# An antibody Fv against a cytochrome c oxidase subunit

The starting design was an antibody Fv set against a helical face of an amniote cytochrome c oxidase subunit, straddling a short loop between helices. All structures and outcomes described here were computed, and none was measured by experiment.

Target sequence: MQSVSAAILDTKKRKVPFTAPFDPRFPFTNQTRNCYQNYIDYYRCLKIMKTKGKDMQKCEWYHKVFKSLCPSSWVNQWDEQRKLGTFPGKI

Starting design: VH: QVQLVQSGAEVKKPGASVKVSCKAFGYTFTRSFIHWVRQAPGQGLEWVGWIRPKKGKTNYAQKFQGRVTMTRDTSISTAYMELSRLRSDDTAVYYCARDSEVDFGFDIWGQGTMVTVSS VL: DIQMTQSPSSVSASVGDRVTIACRASESILELLNWYQQRPGKAPQLLIYAADSLEMGVPSRFSGSGSGTDFTLTINSLQPEDFATYYCQQGLSTAWTFGGGTKLEIK

Folding the sequences together gives this model.
């Protein structure tokens, strides 16, 4: 069950799953680092926007990218580590 | 243990002001946000605003802009909410709640302060 | 402001039942959706943050799902202590709005 683009511009409803585009910081098979960097960037962005009282929708790109690139088991582990204060990355 | 402890119940007349306190225990007060949320009898939760204790920055719901002032005293780890020009529909339980910088959930809540506004 | 709509407003159920509560945002809030439980006469307690993550100490019979605008809280095998009011809350925009609540009552 998929739909494509908002409403419509007379295109038929076909939803295309998001796939992260090429990132020149990670040109080859180093997608583990690409995944991890976007996970960190998402949470750094959320913290910055919240402390400035600004709209956190600017952080959506990082969220989409790491959701596309990262196995859910890694994200679950990192989420737990952040909550427990044992996450190795700087956020 | 981590907790927020609020000042006691208040009865006020219309037109008066009320100032509710919220003292933090068991964590670093300046590394979180304090939100204020109210609940009229039999009603749902309504966000009033937040204060960031570190530098005292505030953000108020538009409904309360001009009537609410949130402050803190970091030396005693205490946040305050003052609501002025009270009216009967301000009768509610007022909660303070901690917002984790990590997960944005309100993970610790005070016990609530009943504010009753009646003539 | 982002409006949060909960449904149903109330539900009656028996111990052991499965219950699903829905929450809809007026615009996308990513996964920045929290769930709270409030027992009569008590302050709310955080159950789920970031749409699907259980707060520490919350029983595994609670689960959350959703992204964007549509979210659900599911309670499997209801226990007597689960009869309470449940609120969703968005944390994306600068106005931190709650849903209207769903009261879960014993049948």
């Amino acid at each position: 069950m998929q739909s494509v683009s908002a409403a419509i511009l007379d295109t038929k409803k076909r939803k295309v799953p998001f796939t992260a585009p090429f990132d020149p910081r990670f040109p080859f098979t180093n997608q583990t680092r690409n995944c991890y960097q976007n996970y960190i960037d998402y949470y750094r962005c959320l913290k910055i926007m919240k402390t400035k009282g600004k709209d956190m929708q600017k952080c959506e790109w990082y969220h989409k990218v790491f959701k596309s690139l990262c196995p859910s088991s890694w994200v679950n582990q990192w989420d737990e580590q952040r909550k427990l204060g044992t996450f190795p990355g700087k956020i | 243990q981590v907790q927020l402890v609020q000042s006691g119940a208040e009865v006020k007349k219309p037109g008066a002001s009320v100032k509710v306190s919220c003292k933090a225990f068991g964590y670093t007060f300046t590394r979180s946000f304090i939100h204020w949320v109210r609940q009229a009898p039999g009603q749902g939760l309504e966000w009033v605003g937040w204060i960031r204790p570190k530098k005292g920055k505030t953000n108020y719901a538009q409904k309360f802009q001009g009537r609410v002032t949130m402050t803190r005293d970091t030396s005693i780890s205490t946040a305050y909410m003052e609501l002025s020009r009270l009216r009967s529909d301000d009768t509610a339980v007022y909660y303070c709640a901690r917002d984790s910088e990590v997960d944005f959930g309100f993970d610790i809540w005070g016990q609530g302060t009943m504010v009753t506004v009646s003539s | 402001d982002i409006q949060m709509t909960q449904s149903p407003s109330s539900v009656s159920a028996s111990v052991g039942d499965r219950v699903t509560i829905a929450c809809r945002a007026s615009e996308s809030i990513l996964e920045l959706l929290n769930w709270y439980q409030q027992r009569p006469g008590k302050a709310p307690q955080l159950l789920i943050y970031a749409a699907d993550s259980l707060e520490m100490g919350v029983p595994s019979r609670f689960s959350g799902s959703g992204s964007g605008t549509d979210f659900t809280l599911t309670i499997n095998s209801l226990q007597p202590e689960d009869f309470a009011t449940y609120y969703c809350q968005q944390g994306l925009s600068t106005a931190w709005t709650f849903g209207g609540g769903t009261k879960l009552e014993i049948k």

Residues are numbered sequentially along each chain, not by an antibody convention. Target K50 lay among heavy-chain F33, heavy-chain F104 and light-chain W96, and formed a salt bridge with heavy-chain D99. Light-chain L92 and T94 covered the target's loop around K54 and M56, while light-chain L30, E31 and L32 met the flanking helices. Farther out, light-chain Y49 rested against target K83.

Each candidate was made from, and compared with, the best design up to that point, called the working design.

## Around the edges of the site

Heavy-chain R52L replaced a CDR-H2 arginine that lay against target T51. The candidate came out level in the prediction and was not kept. Leucine only grazed T51, and heavy-chain E101 gained a salt bridge with target K47. The arginine's contact was probably either minor or offset by this new pairing.

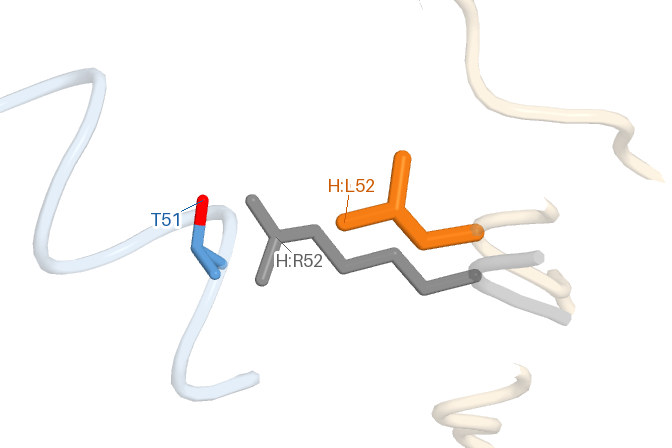
Heavy-chain R52L beside target T51, with the old side chain in gray, the new one in orange and the target in blue. Here and below, any dashes link polar atoms that lie close in one sampled model; only those that persist from model to model count as bonds in the text.

Heavy-chain R52T + light-chain L32W changed the same arginine together with a CDR-L1 leucine that touched target L46. By the model, this candidate was less likely to bind, and it was set aside. It could not be placed reliably on the target, so its contacts were unknown. Tryptophan may have been too bulky, but the two effects could not be separated.

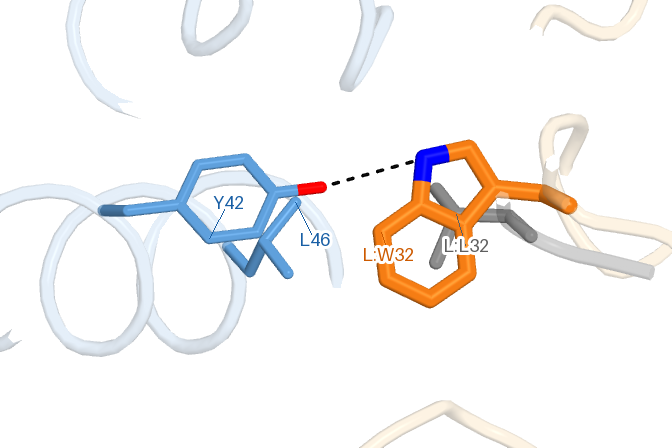
Light-chain L32W with target Y42 and L46.

Light-chain E55D shortened an acidic CDR-L2 side chain that had no consistent contact with the target. The modelled interface was essentially unchanged, and glutamate stayed. Aspartate found no lasting partner either, as might be expected of a shorter side chain with the same charge.

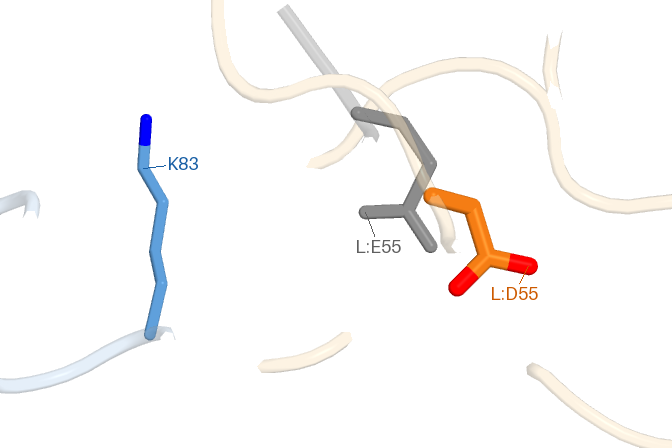
Light-chain E55D with target K83.

Light-chain S53K put a long, positive side chain in place of a CDR-L2 serine that also lacked a regular partner. The substitution was predicted to stabilize the complex greatly, and it entered the working design. The lysine lay along target D79 and formed a salt bridge with it, probably supplying both the reach and the complementary charge that serine lacked.

Other contacts shifted too. Heavy-chain E101 paired with target K47, heavy-chain F104 exchanged target L46 for R82, and heavy-chain K57 lost a hydrogen bond to the backbone of target K52.

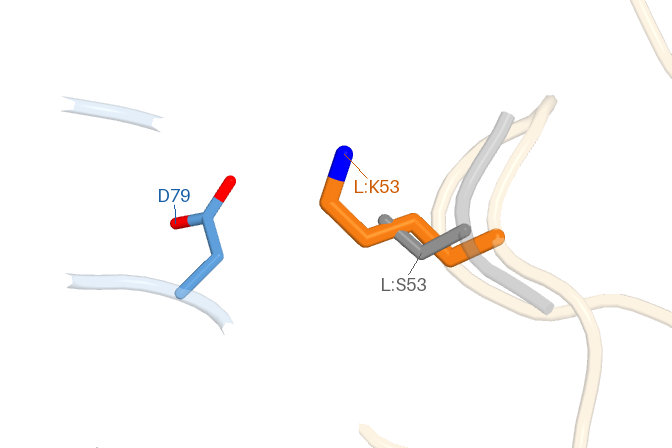
Light-chain S53K with target D79.

## The target's loop and the surroundings of K50

Light-chain S93V replaced a CDR-L3 serine that brushed target D55. This candidate came out behind in the prediction and was dropped. Valine made only glancing contact with target D55 and M56, while neighboring light-chain T94 lost its contact with target K54. The branched, nonpolar side chain may have disturbed the loop without burying enough surface in return.

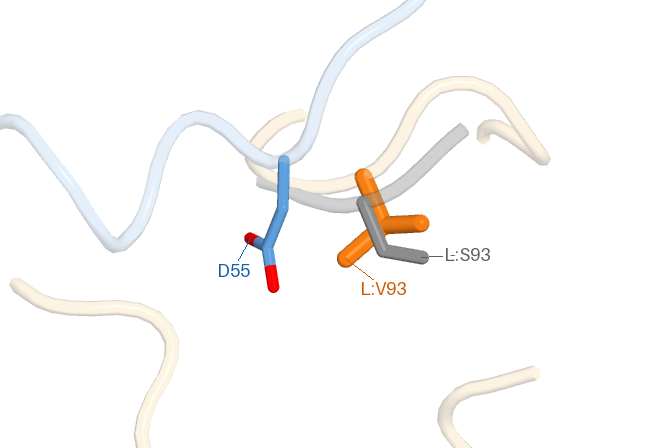
Light-chain S93V with target D55.

Heavy-chain F33V + light-chain L92V made two hydrophobic residues smaller. The CDR-H1 phenylalanine had rested on target K50 and T51, and the CDR-L3 leucine had touched target M56 and Q57, with a hydrogen bond between its backbone and that of M56. The modelled interface deteriorated sharply, and neither substitution was kept.

Light-chain V92 preserved the leucine's contacts, whereas heavy-chain V33 fell out of regular contact, and heavy-chain S100 lost its backbone hydrogen bond to target K50. Removing the aromatic ring therefore seemed the likelier cause, although it was not tested alone.

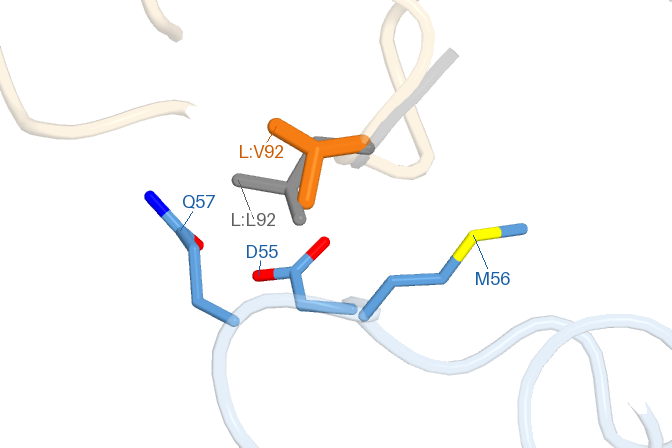
Light-chain L92V with target D55, M56 and Q57.

Heavy-chain D103P removed a CDR-H3 aspartate that touched target Y43 and formed a salt bridge with target R82. It was predicted to destabilize the complex, so aspartate remained. Proline met target L46 instead. That nonpolar contact apparently did not repay the lost charge pair, and proline's ring may also have constrained the loop.

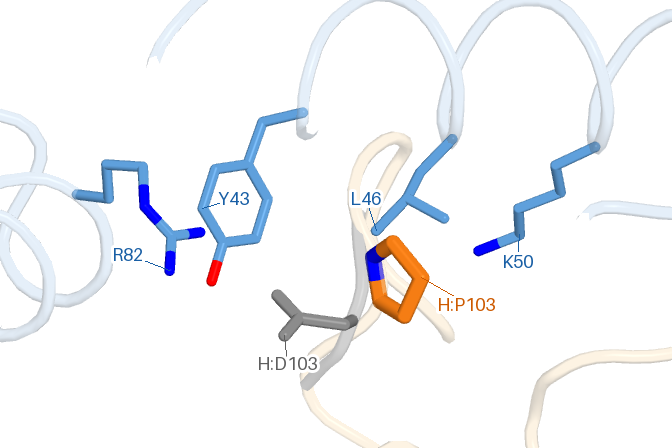
Heavy-chain D103P with target Y43, L46, K50 and R82.

Light-chain L92F enlarged the residue lying against target M56 and Q57. The candidate came out ahead in the prediction and became the working design. Phenylalanine retained both contacts and the backbone hydrogen bond, and light-chain T94 gained a contact with target D55. Since the position kept the same partners, the benefit may have come from a broad ring covering them more fully.

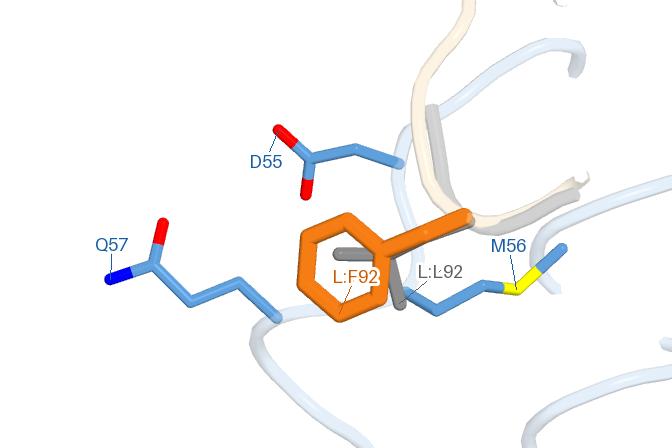
Light-chain L92F with target D55, M56 and Q57.

## CDR-L1 and the patch between target Y42 and H63

Light-chain L30Y replaced a leucine that nestled against target Y42, E60 and H63. The model rated this candidate less likely to bind, and it was discarded. Tyrosine lay against target Q57 and E60, out of contact with Y42 and H63. Light-chain E31 also lost its salt bridge with target K67, though it gained a hydrogen bond to target Y42. The ring seemed to fit the patch less well than leucine had.

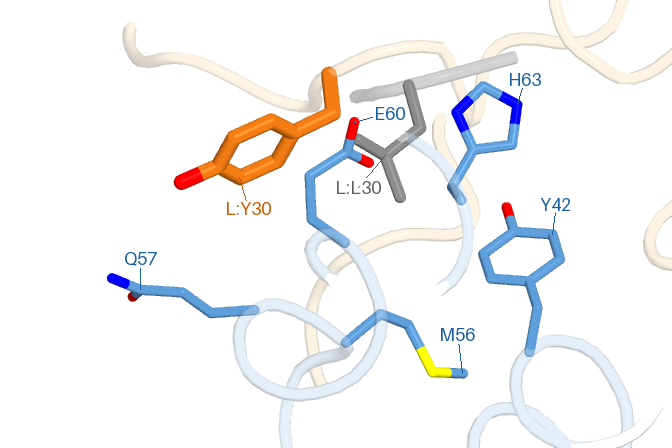
Light-chain L30Y with target Y42, M56, Q57, E60 and H63.

Light-chain L30W + G91L changed that leucine again, along with a CDR-L3 glycine at the fringe of target M56. The modelled interface improved, and both substitutions were carried forward. Tryptophan kept target Y42, E60 and H63 and extended to M56 and C59, while light-chain L91 still only skimmed M56. Elsewhere, heavy-chain D103 switched its salt bridge from target R82 to K83. The contacts pointed to the broad indole ring, but this pair alone could not assign the credit.

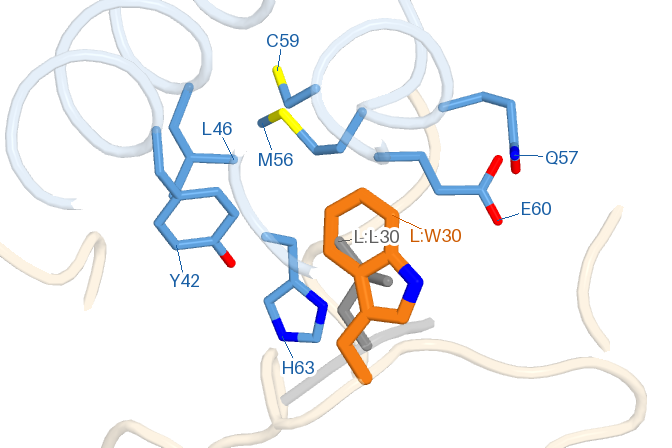
Light-chain L30W with target Y42, M56, C59, E60 and H63.

Light-chain W30F reduced that indole, with its spread of contacts from target Y42 to H63, to a single ring. The candidate fell far behind in the prediction, and tryptophan stayed. Like tyrosine before it, phenylalanine touched only target Q57 and E60. Light-chain E31 also came close to E60, bringing like charges together. Aromatic character alone was apparently insufficient without the indole's size and shape.

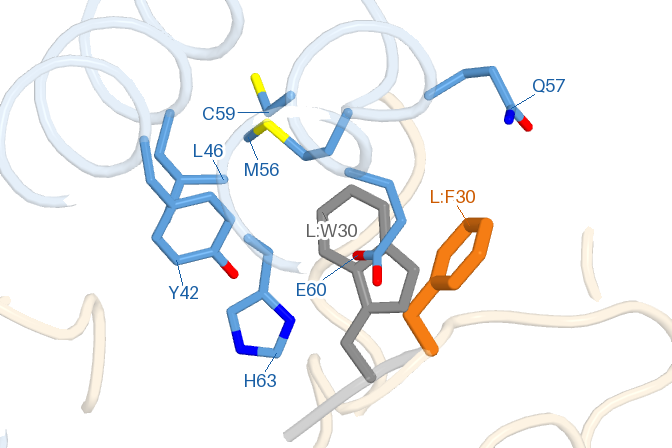
Light-chain W30F with target Y42, M56, Q57, C59, E60 and H63.

Light-chain W30N exchanged the same tryptophan for a small polar residue. This was predicted to destabilize the complex, though less severely than phenylalanine, and was not adopted. Asparagine formed a hydrogen bond with target E60 and stayed against H63, but gave up Y42, M56 and C59. Its polar fit may have recovered part of what was lost in packing.

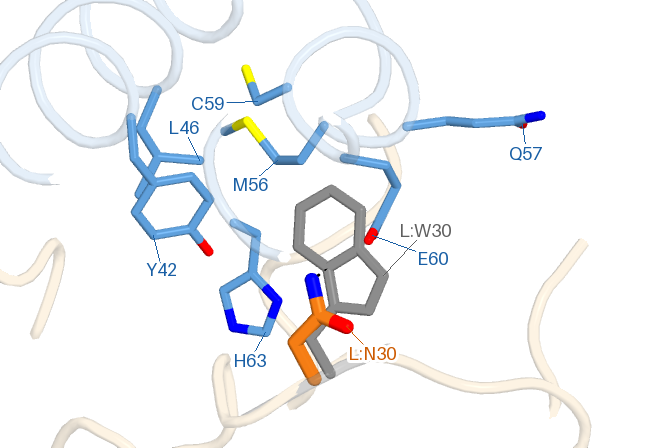
Light-chain W30N with target Y42, M56, C59, E60 and H63.

## The helices bearing target L46, K50 and K83

Light-chain E55R + F92Y reversed the charge of a glutamate that by now formed a salt bridge with target K83, and added a hydroxyl to the ring on target M56 and Q57. By the model, the candidate was much less likely to bind, and it was rejected.

Tyrosine kept the phenylalanine's contacts. Arginine scarcely reached K83, and heavy-chain D103 lost its own salt bridge to that lysine. Charge repulsion was a plausible cause, but a cost from the hydroxyl could not be excluded.

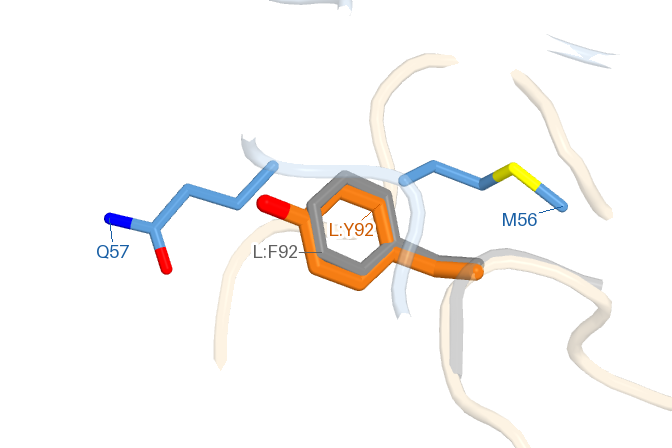
Light-chain F92Y with target M56 and Q57.

Heavy-chain V102S + light-chain M56V altered a CDR-H3 valine that held target R82 through packing and a backbone hydrogen bond, and a CDR-L2 methionine that grazed target L84. The prediction hardly moved, and the working design stood. The new serine and valine made only faint contact with target K50 and K83, respectively. Amid other rearrangements, heavy-chain F104 took up target R82 and heavy-chain S100 formed a backbone hydrogen bond to target K50, which may have balanced the losses.

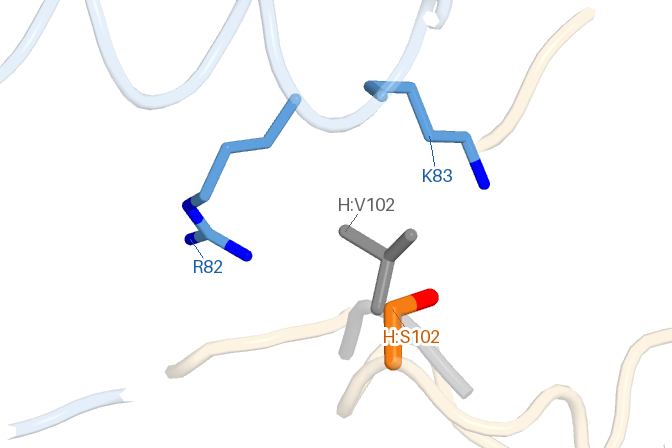
Heavy-chain V102S with target R82 and K83.

Heavy-chain V102R + light-chain L32I replaced the same valine and the leucine lying against target L46 and M56. The modelled interface deteriorated, so the pair was dropped. Arginine made little contact with target R82, and isoleucine kept M56 but lost L46. Either the positive charge beside R82 or the altered branching beside L46 could have been responsible.

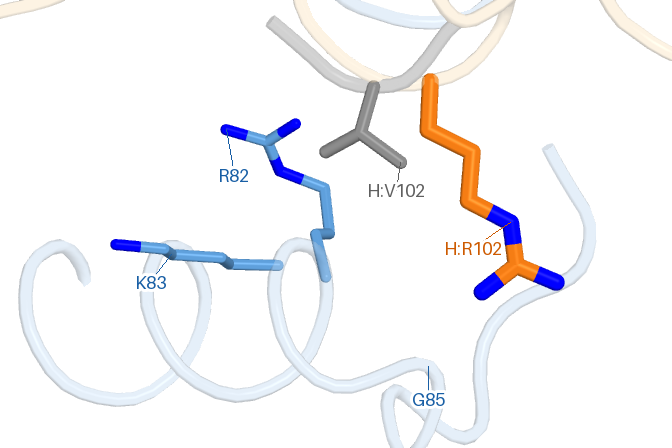
Heavy-chain V102R with target R82, K83 and G85.

Heavy-chain R52S + D99Q removed the arginine on target T51 and the CDR-H3 aspartate paired with target K50. Together they were predicted to destabilize the complex severely, and neither was retained. Serine had no lasting contact, glutamine merely brushed K50, and the Fv shifted on the target. Because leucine had earlier been tolerated in place of the arginine, the lost salt bridge was the stronger suspect, although serine might have behaved differently.

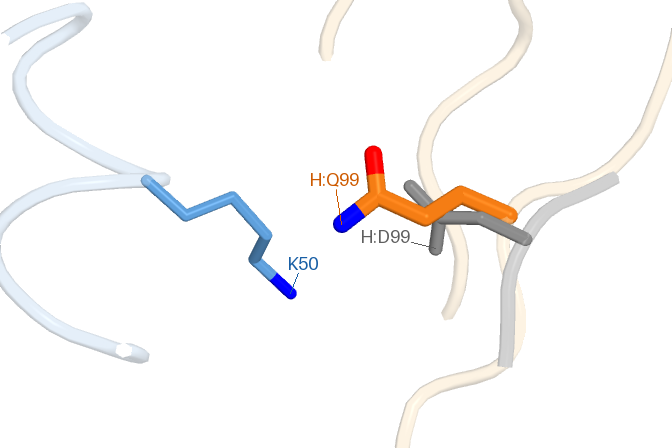
Heavy-chain D99Q with target K50.

Light-chain Y49L replaced the framework tyrosine resting on target K83. The candidate came out neither ahead nor behind in the prediction, and tyrosine was kept. Leucine made no regular contact, and K83 lost its salt bridges with light-chain E55 and heavy-chain D103. However, K83 gained a hydrogen bond to the backbone of light-chain L54, and D103 paired with target R82. This edge seemed able to trade one set of contacts for another.

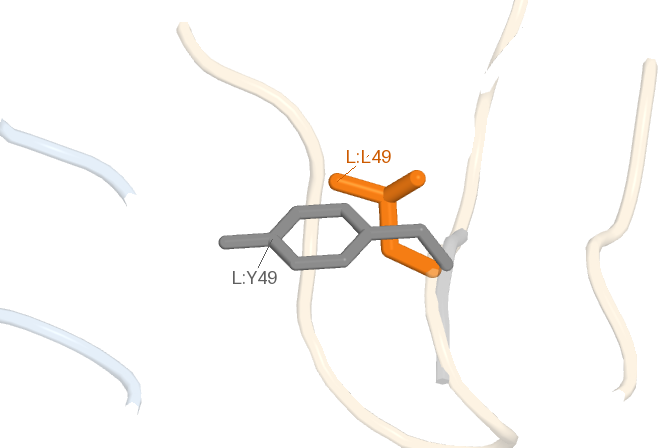
Light-chain Y49L, with the old binder laid onto the new pose and no target residue near enough to be drawn.

Light-chain L32V shortened the leucine against target L46 and M56. The modelled interface deteriorated greatly, and leucine remained. Valine kept only M56, light-chain W30 exchanged target C59 for Q57, and heavy-chain V102 lost its packing against target R82. Both valine and isoleucine branch close to the backbone and both missed L46, suggesting that leucine's shape mattered. The shorter valine may also have given less support to the nearby tryptophan.

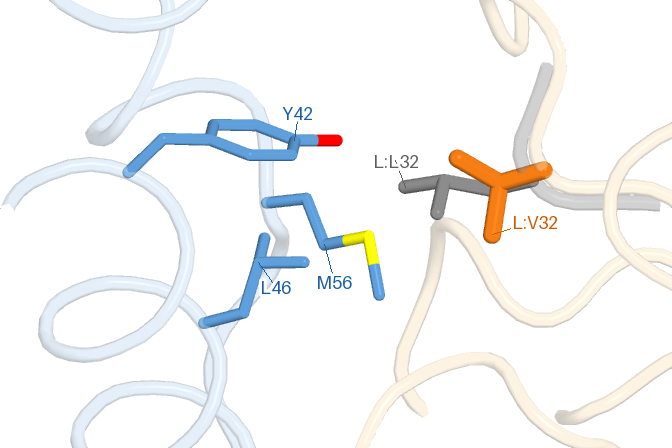
Light-chain L32V with target Y42, L46 and M56.

## The interface as a whole

The best design overall carried light-chain L30W + S53K + G91L + F92 in place of the original light-chain L30, S53, G91 and L92, with the heavy chain unchanged. It came out far ahead of the start in the prediction, and its interface was modelled with confidence.

Final design: VH: QVQLVQSGAEVKKPGASVKVSCKAFGYTFTRSFIHWVRQAPGQGLEWVGWIRPKKGKTNYAQKFQGRVTMTRDTSISTAYMELSRLRSDDTAVYYCARDSEVDFGFDIWGQGTMVTVSS VL: DIQMTQSPSSVSASVGDRVTIACRASESIWELLNWYQQRPGKAPQLLIYAADKLEMGVPSRFSGSGSGTDFTLTINSLQPEDFATYYCQQLFSTAWTFGGGTKLEIK

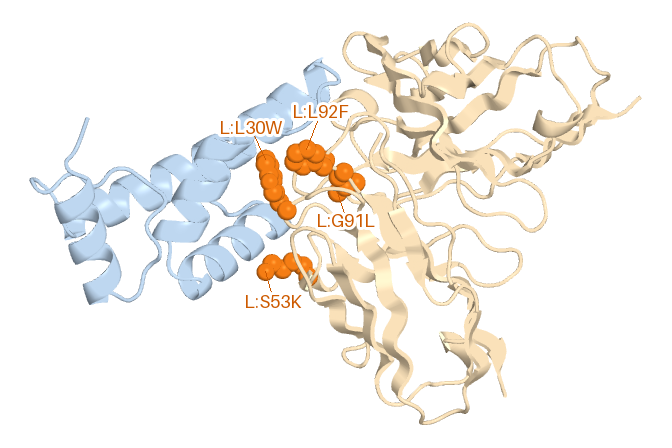
The final complex, with the target in pale blue, the binder in pale orange and the side chains that differ from the start as orange spheres.

The predictions favored closely fitted hydrophobic side chains around target M56. Light-chain position 30 did best with tryptophan spanning target Y42 to H63, position 32 with leucine reaching target L46, and position 92 with phenylalanine over target M56 and Q57. The separate value of light-chain L91 remained unknown.

They also favored complementary charges: light-chain K53 opposite target D79, and heavy-chain D103 near target R82 and K83. Paired substitutions suggested, less directly, keeping acidic heavy-chain D99 and aromatic heavy-chain F33 around target K50, and avoiding a positive charge at light-chain position 55.

Heavy-chain positions 52 and 102 and light-chain positions 49 and 56 each tolerated a replacement without predicted gain. The clearest choices to avoid, by the model, were a single aromatic ring or asparagine at light-chain position 30, valine at light-chain positions 32 and 93, and proline at heavy-chain position 103.